The target was a DAGKc domain-containing protein from Pentapetalae.

Target sequence: MSLIRGWNSFKRKLEPLMAGSKYDADFLKEFYIPTYIFSGETNISDVPDAPKYPVLVFINSKSGGQLGGDLLVTYRTLLNERQVTDLGEEAPDKVLRRLYISLEKLKQENDKFAAKIYERLRIIVAGGDGTAGWLLGVLCDLKLSHPPPIATVPLGTGNNLPFAFGWLASSHEDENSEGRFL

Starting minibinder sequence: MRKIISYFFALKDKNGDLLLLFAQEGKKSDEEIEEIAEKAIEQLGMEVDRVEVLRVELEVEDN

The two are predicted to dock like this:
């Protein structure tokens, strides 16, 4: 259950964690992308409301040793496994191209759920500053009408946060990037 | 069997919109969790209204 400590006027709410049997469904549902989005198959089943924050996660599992592998397992257990890419196993350009081909197909079929995924998609990169630059380059090459923002996050070793983080967005207004990490 | 313990941090603005999501691996004290959240807010550089933390425990086979 949520715990509010007597913090100062900023009022930062640090929710105590349920060691839930498996998941807090209300927390996780806003990130989840159903499998048909990745396959591009026309969906005739009811789907829930579109997630507010659909994510793709790219992890260099070899960074941070065992903790990188543990993070990979955790993400793949909590999300759709297709949302999570180990950079040691698959190149991110292949993953992104397949997804955007699928999304464009579904959007052309008037799939409003897929359209919201396209609009709301966010990318998380865990580990390695160079990976975010690589992914930004891939996104630029795809020439998307609405490119997803990218955030770089630490792999979670200790209390130190070894990189800056925040959402990065490509801008093509005059080819200047407004990202915090570029 | 060993346990994987992970903490997911969601930083949100005053409207409840997500500003950042990240994970930390390994058991942490309440003090460590607060320090991580405070550093994340500082490094993000945006106005954060609240931080939500989900603790996850998974059991995996030893190998």
């Amino acid at each position: 259950m949520s715990l509010i400590r007597g913090w100062n006027s900023f009022k930062r709410k640090l929710e105590p964690l349920m060691a839930g049997s498996k998941y807090d469904a209300d927390f996780l549902k806003e990130f989840y992308i159903p499998t048909y989005i990745f396959s591009g198959e026309t969906n005739i089943s009811d789907v829930p409301d579109a997630p507010k924050y659909p994510v793709l996660v790219f992890i260099n599992s070899k960074s941070g040793g065992q903790l990188g592998g543990d993070l990979l397992v955790t993400y793949r257990t909590l999300l759709n496994e297709r949302q999570v890419t180990d950079l040691g196993e698959e190149a991110p350009d292949k993953v992104l191209r397949r997804l955007y081909i699928s999304l464009e197909k579904l959007k052309q079929e008037n799939d409003k759920f897929a359209a919201k995924i396209y609009e709301r998609l966010r990318i998380i990169v865990a580990g390695g500053d160079g990976t975010a630059g690589w992914l930004l380059g891939v996104l630029c090459d795809l020439k998307l009408s609405h490119p997803p923002p990218i955030a770089t996050v630490p792999l979670g070793t200790g209390n130190n946060l070894p990189f800056a983080f925040g959402w990065l967005a490509s801008s093509h207004e005059d080819e200047n990037s407004e990202g915090r990490f570029l | 069997m060993r346990k994987i313990i992970s903490y997911f941090f969601a930083l949100k603005d005053k409207n409840g919109d997500l500003l950042l999501l990240f994970a930390q691996e390994g058991k942490k004290s309440d003090e460590e969790i607060e320090e991580i959240a405070e550093k994340a807010i500082e490094q993000l550089g945006m106005e954060v209204d609240r931080v939500e933390v989900l603790r996850v425990e998974l059991e995996v086979e030893d190998n």

All structures were predicted, and every outcome was computed from those models rather than measured.

## Trial 1: E34I/I41L/L58Q

The predicted effect of E34I/I41L/L58Q was strongly negative, and the starting sequence remained the working design. The binder's helical E34 had rested against target W7 and L14, and L58, on the third strand, against target T74 and T77; helical I41 had made no consistent contact. The variant could not be placed reliably on the target, so no single replacement could be blamed.

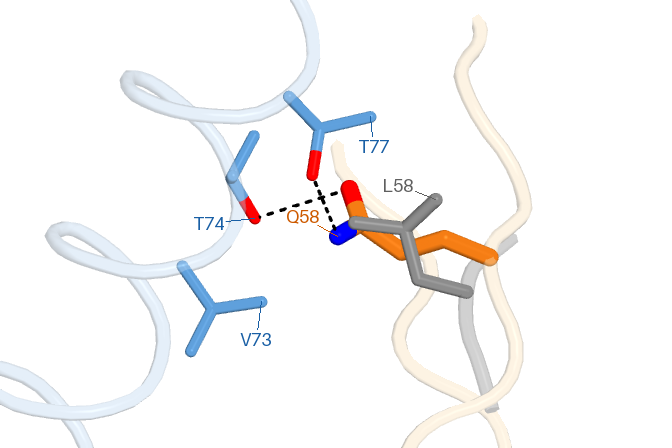
L58Q beside target V73, T74 and T77, with the old side chain gray, the new one orange and target residues blue. Each close-up shows one of several predicted models, with close polar atoms joined by dashes; the text counts only contacts that most of the models share.

## Trial 2: K12R

K12R, on the binder's first strand, was predicted to be helpful and entered the working design. The lysine had found no regular partner, whereas the arginine formed a salt bridge with target E30. Since both are positively charged, the gain probably came from arginine's longer reach and its guanidinium group, which pairs well with a carboxylate.

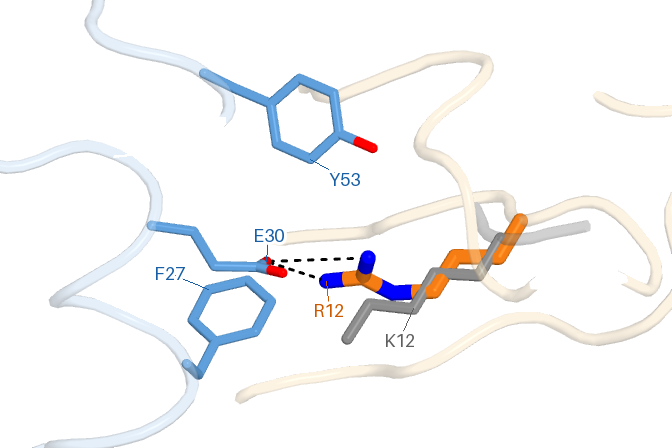
K12R with target F27, E30 and Y53.

## Trial 3: I33L/K39R

The helix variant I33L/K39R underperformed in silico and was discarded. Neither residue at binder position 33 engaged the target, while position 39 traded a glancing contact with target L161 for an equally faint one with N159. The binder moved, and its F22 lost contact with target V153. Here arginine gained no acidic partner, although its effect could not be separated from that of I33L.

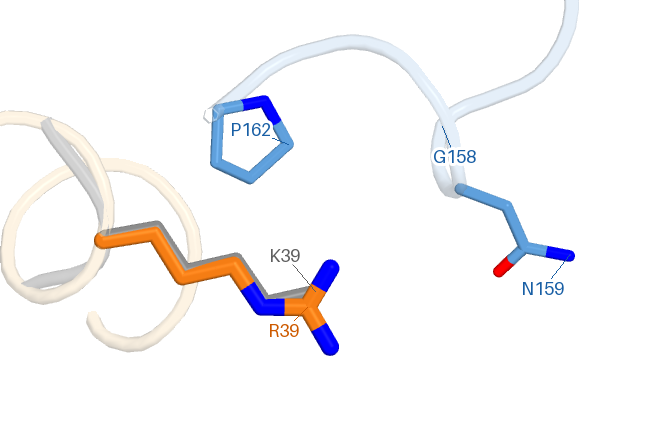
K39R near target G158, N159 and P162, with the old binder superimposed on the new pose.

## Trial 4: Q43F

Q43F, in the binder's helix, was predicted to be harmful and was not kept. The glutamine had lain against target L161 and F163, and the phenylalanine extended this contact to P162 and A164. However, the binder was displaced and its E34 left target W7, suggesting that the ring was accommodated at the expense of the fit elsewhere.

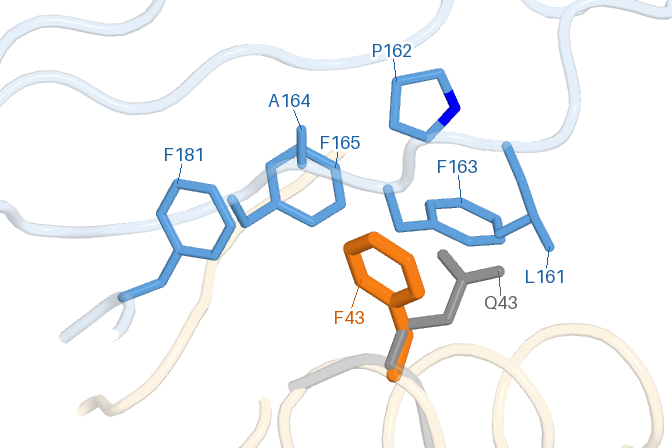
Q43F with target L161, P162, F163, A164, F165 and F181.

## Trial 5: R12N/Q24K/E38K

R12N/Q24K/E38K underperformed the working design by a wide margin in silico. The short, neutral asparagine gave up the salt bridge to target E30, a plausible part of the cost. On the second strand, K24 lost the glutamine's light contact with target G156 and G158, while helical K38 newly reached target W7. The binder also settled differently, separating its E25 from target D70.

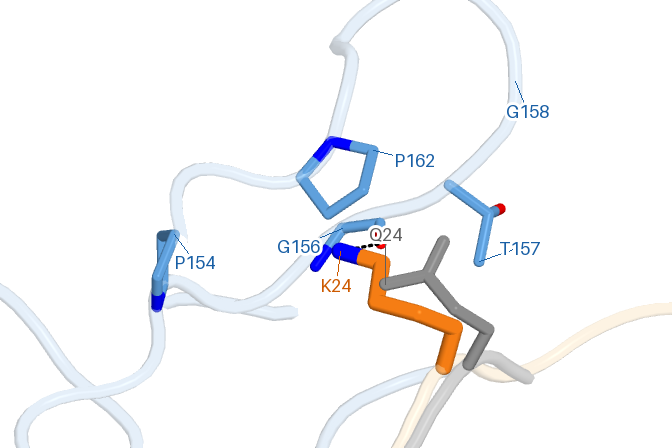
Q24K with target P154, G156, T157, G158 and P162.

## Trial 6: F8L/E52Q/L58I

F8L/E52Q/L58I had a positive predicted effect, and all three replacements were carried forward. On the first strand, F8 had contacted target T74, Y75 and L78; the smaller leucine lay against F27 and L78. On the third, E52 had only grazed target F27, whereas Q52 hydrogen-bonded to E15 and lay along L17 and F27. Removing a negative charge beside a target glutamate may have helped. I58 retained target T77 and exchanged T74 for V73.

Elsewhere, the binder's A23 backbone and E25 gained hydrogen bonds to target Y75 and T74, respectively, and its L54 reached target L28, although its L18 left target F31. The credit belonged to the set as a whole.

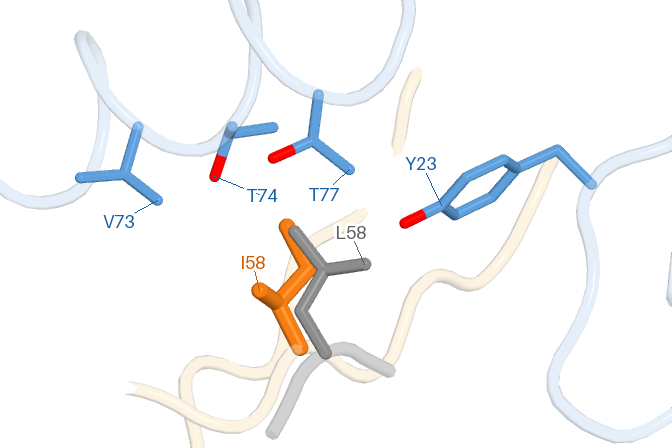
L58I with target Y23, V73, T74 and T77.

## Trial 7: R12V/D30E/R50E

R12V/D30E/R50E was predicted to be very harmful and was rejected. Valine could not maintain the salt bridge to target E30. On the third strand, R50 had paired with target E15, but the glutamate lost this bridge and only brushed target L3 and S9. Binder position 30, in the helix, stayed out of contact. The binder was repositioned, losing helix contacts with target W7. Removing arginines from acidic partners was a likely, though not isolated, cause.

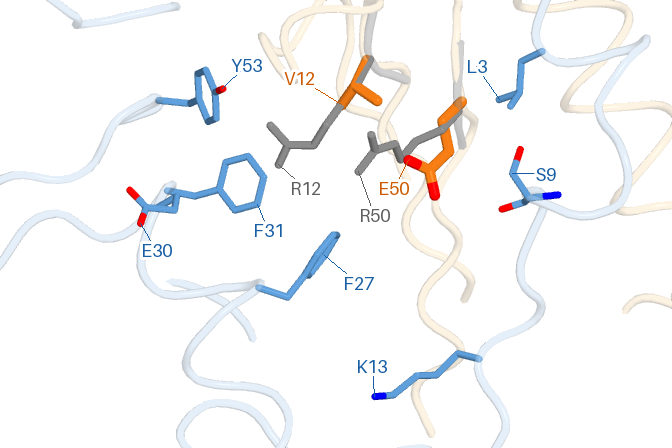
R50E and R12V with target L3, S9, K13, F27, E30, F31 and Y53.

## Trial 8: L18I

The predicted effect of L18I, in the loop before the binder's second strand, was negative, so leucine was retained. Both residues contacted target Y53 and hydrogen-bonded to it through the backbone, but isoleucine touched F31 in place of W167. The binder shifted, and its R50 salt bridge and V51 backbone bond to target E15 disappeared. Branching nearer the backbone may have suited this aromatic site less well.

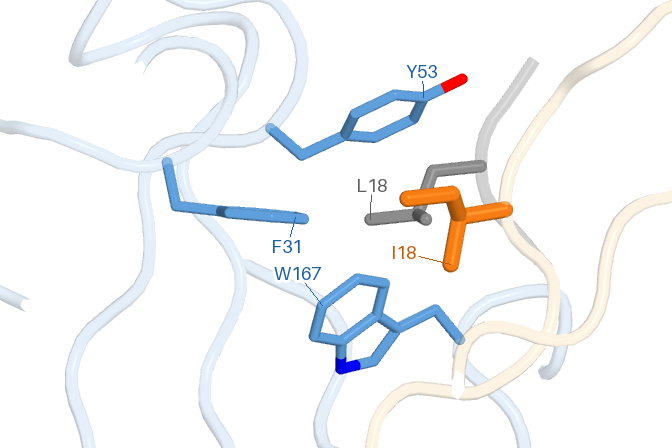
L18I with target F31, Y53 and W167.

## Trial 9: A10Y

A10Y, on the first strand, underperformed severely in silico and was dropped. The alanine had sat against target F27, and the tyrosine reached F31 as well. The binder moved, gaining contacts with target F31, F165 and G166, but its S6, L8 and R12 lost their contacts with target T74, F27 and E30, respectively. The ring was probably too large to let the strand sit as before.

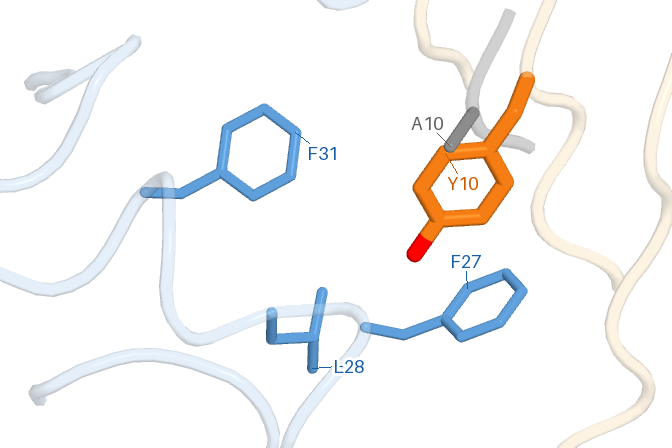
A10Y with target F27, L28 and F31.

## Trial 10: L20G/L21I

L20G/L21I, on the second strand, was predicted to be harmful and was set aside. L20 had loosely touched a broad target patch including V153, F165 and W167, of which glycine only skimmed F165. Isoleucine at position 21 kept target F31 but lost I124. Hydrogen bonds from binder D17 and A23 to target Y53 and Y75 also disappeared. Reduced hydrophobic contact and glycine's flexibility could both have contributed.

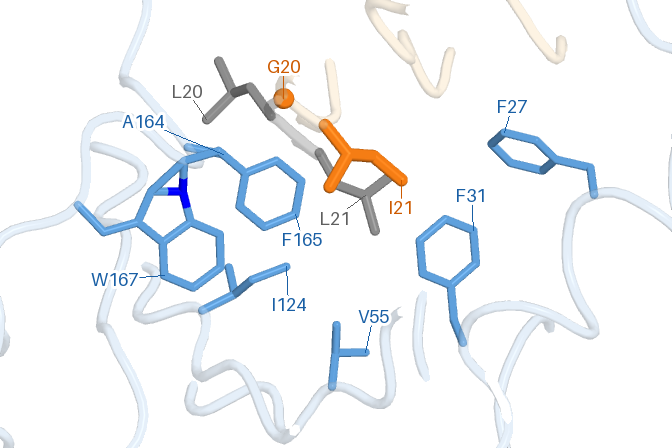
L21I and L20G with target F27, F31, V55, I124, A164, F165 and W167.

## Trial 11: Q24K/V53Q

Q24K/V53Q had a strongly negative predicted effect and was not adopted. The binder's Q24 had lightly touched the target loop around G156. Its V53, on the third strand, had contacted target L14 and paired through the backbone with E15 and L17. No dependable arrangement emerged for the variant. Losing a strand-favoring valine may have disturbed that pairing, but Q24K, also present in trial 5, could have been responsible.

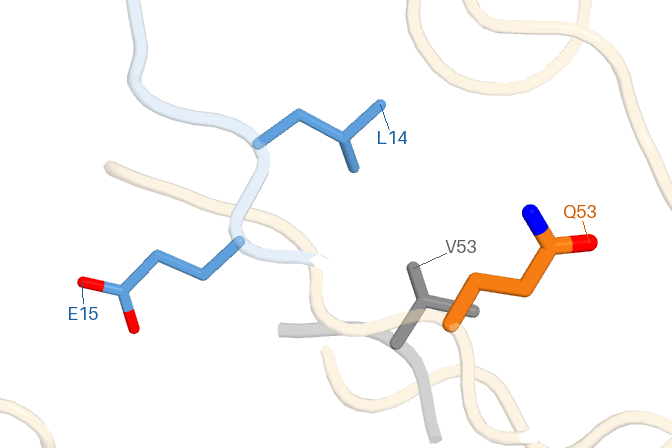
V53Q beside target L14 and E15, with the variant superimposed on the earlier design's pose.

## Trial 12: L21K/E38K/L54M

In silico, L21K/E38K/L54M greatly underperformed the working design, which was left unchanged. The binder's L21 had nestled against target F31 and I124, its E38 against W7, and its third-strand L54 against L17, F27 and L28. The variant's position was too uncertain to assign new contacts. A charge in the hydrophobic site of L21 was a plausible liability, though it was not tested alone.

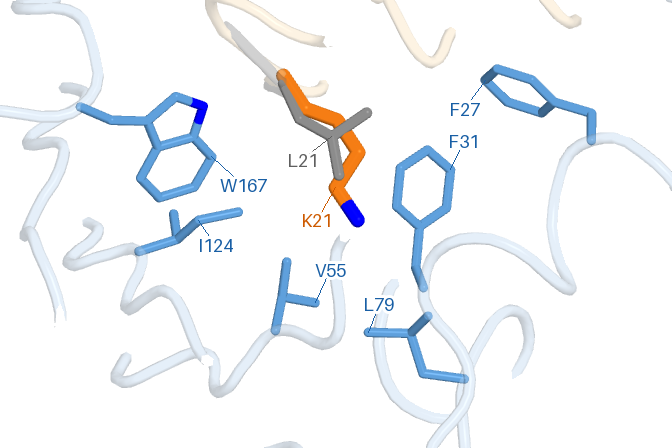
L21K among target F27, F31, V55, L79, I124 and W167, with the variant superimposed on the earlier design's pose.

## Trial 13: D17E/E25V

D17E/E25V outperformed the working design in silico and succeeded it. In the binder's loop, E17 preserved the hydrogen bond to target Y53 but not the aspartate's salt bridge to K52. On the second strand, E25 had hydrogen-bonded to target T74 while lying against L71 and the like-charged D70. Valine gave up that bond, added target L67 and formed a backbone hydrogen bond with G156.

Binder L18, L20 and F22 also gained contacts with target F31, V153 and P154, respectively. A nonpolar residue plausibly suited the leucines and avoided repulsion from D70, although neither replacement was isolated.

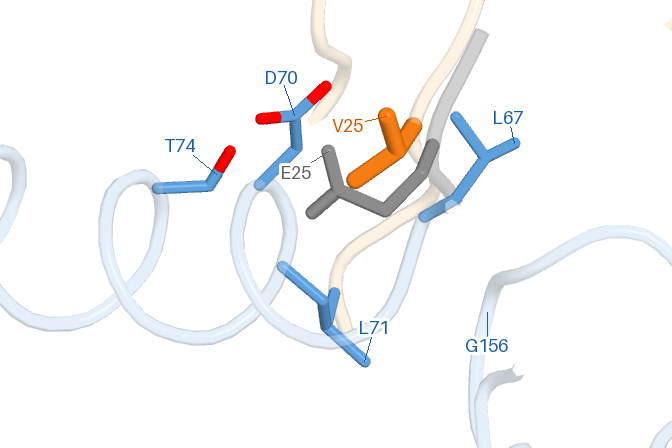
E25V with target L67, D70, L71, T74 and G156.

## Trial 14: S6I/Q43D

S6I/Q43D was predicted to be highly harmful and was discarded. On the first strand, isoleucine still touched target T74 but lacked the hydroxyl for serine's hydrogen bond. The shorter D43 lost the glutamine's faint contacts with target P162, F163 and A164. As the binder moved, its L8 left target F27 and L78, and its L18 lost a backbone bond to target R122. Either replacement could have prompted the rearrangement.

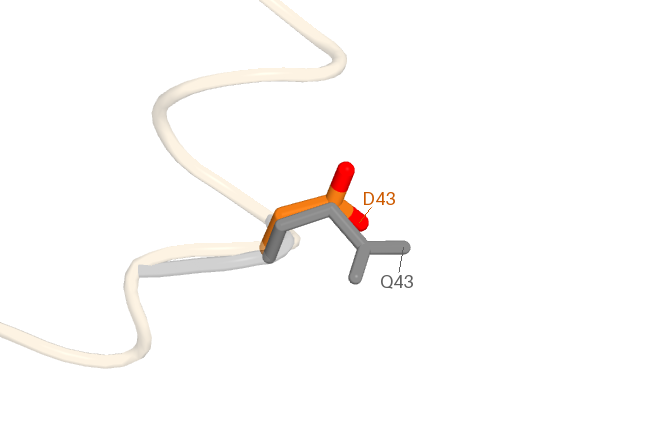
Q43D, with the old binder superimposed on the new pose and no target residue close enough to be drawn.

## Trial 15: I36Y

The helix replacement I36Y was predicted to be harmless but offered no clear advantage, so it was not retained. Isoleucine had not consistently reached the target, whereas tyrosine met target L161, and binder Q24 gained hydrogen bonds to the backbone of target G156 and G158. The contacts did not explain why these additions brought no benefit.

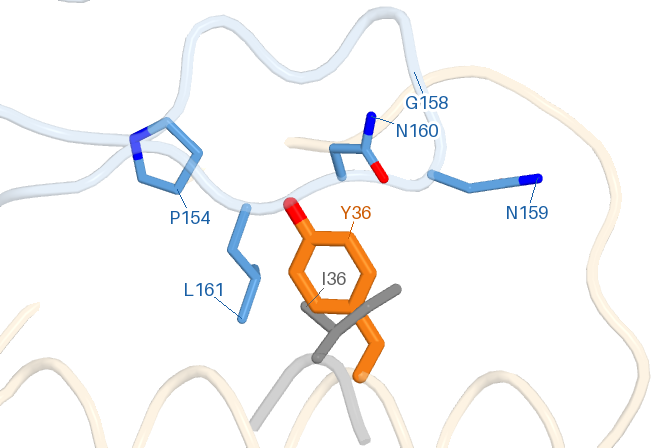
I36Y with target P154, G158, N159, N160 and L161.

## Trial 16: E34Q

The predicted effect of E34Q was neutral, and the working design kept its glutamate. E34 had hydrogen-bonded to target S9 and touched F10, whereas Q34 lay against I4 and W7. Binder L18, I41 and D49 lost interactions with target R122, R12 and K13, respectively. That the outcome held steady suggested that the charge at position 34 was dispensable.

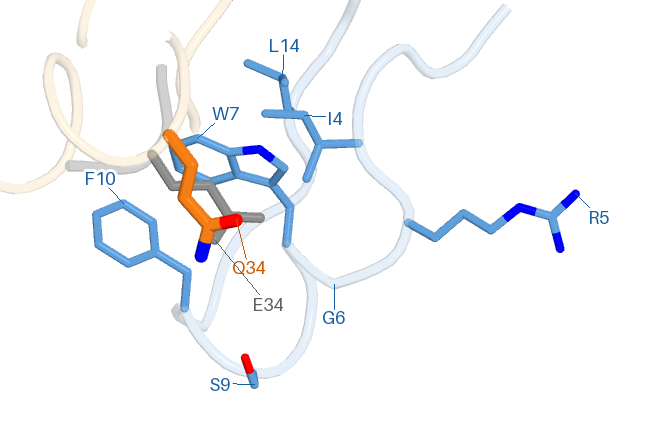
E34Q with target I4, R5, G6, W7, S9, F10 and L14.

## The final design and the target's preferences

The best design was that of trial 13, carrying F8L/K12R/D17E/E25V/E52Q/L58I. It far outperformed the starting design in silico, and its interface was modelled with confidence.

Final sequence: MRKIISYLFALRDKNGELLLLFAQVGKKSDEEIEEIAEKAIEQLGMEVDRVQVLRVEIEVEDN

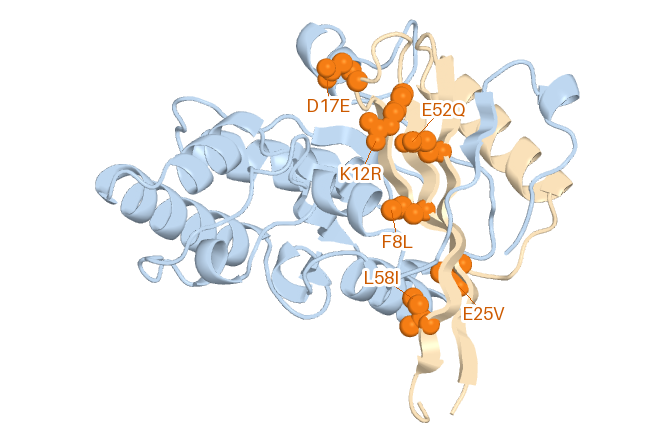
The whole final complex, with the target pale blue, the binder pale orange and side chains differing from the start shown as orange spheres.

The predictions favored closely fitting hydrophobic side chains along the binder's strands and loop: L8, A10 and L54 against target F27, L18 against F31, Y53 and W167, L21 against F31, V55 and I124, V25 against L67 and L71, and I58 against T74 and T77. Binder V51 and V53 paired through their backbones with the target strand around E15, while the helix covered target F10.

Among polar contacts, the clearest preference was for arginine at binder position 12, facing target E30. The favored design also placed R2 against target D70, S6 against T74, E17 against Y53 and neutral Q52 against E15, although their individual contributions were not established.

The predictions argued against tyrosine at binder position 10, phenylalanine at 43 and isoleucine at 18. Less certainly, because other replacements accompanied them, they disfavored removing the arginines at 12 and 50, placing lysine at 21, 24 or 38, and introducing glycine at 20 or glutamine at 53. Added contacts alone were not rewarded, particularly when they came with displacement of the rest of the binder.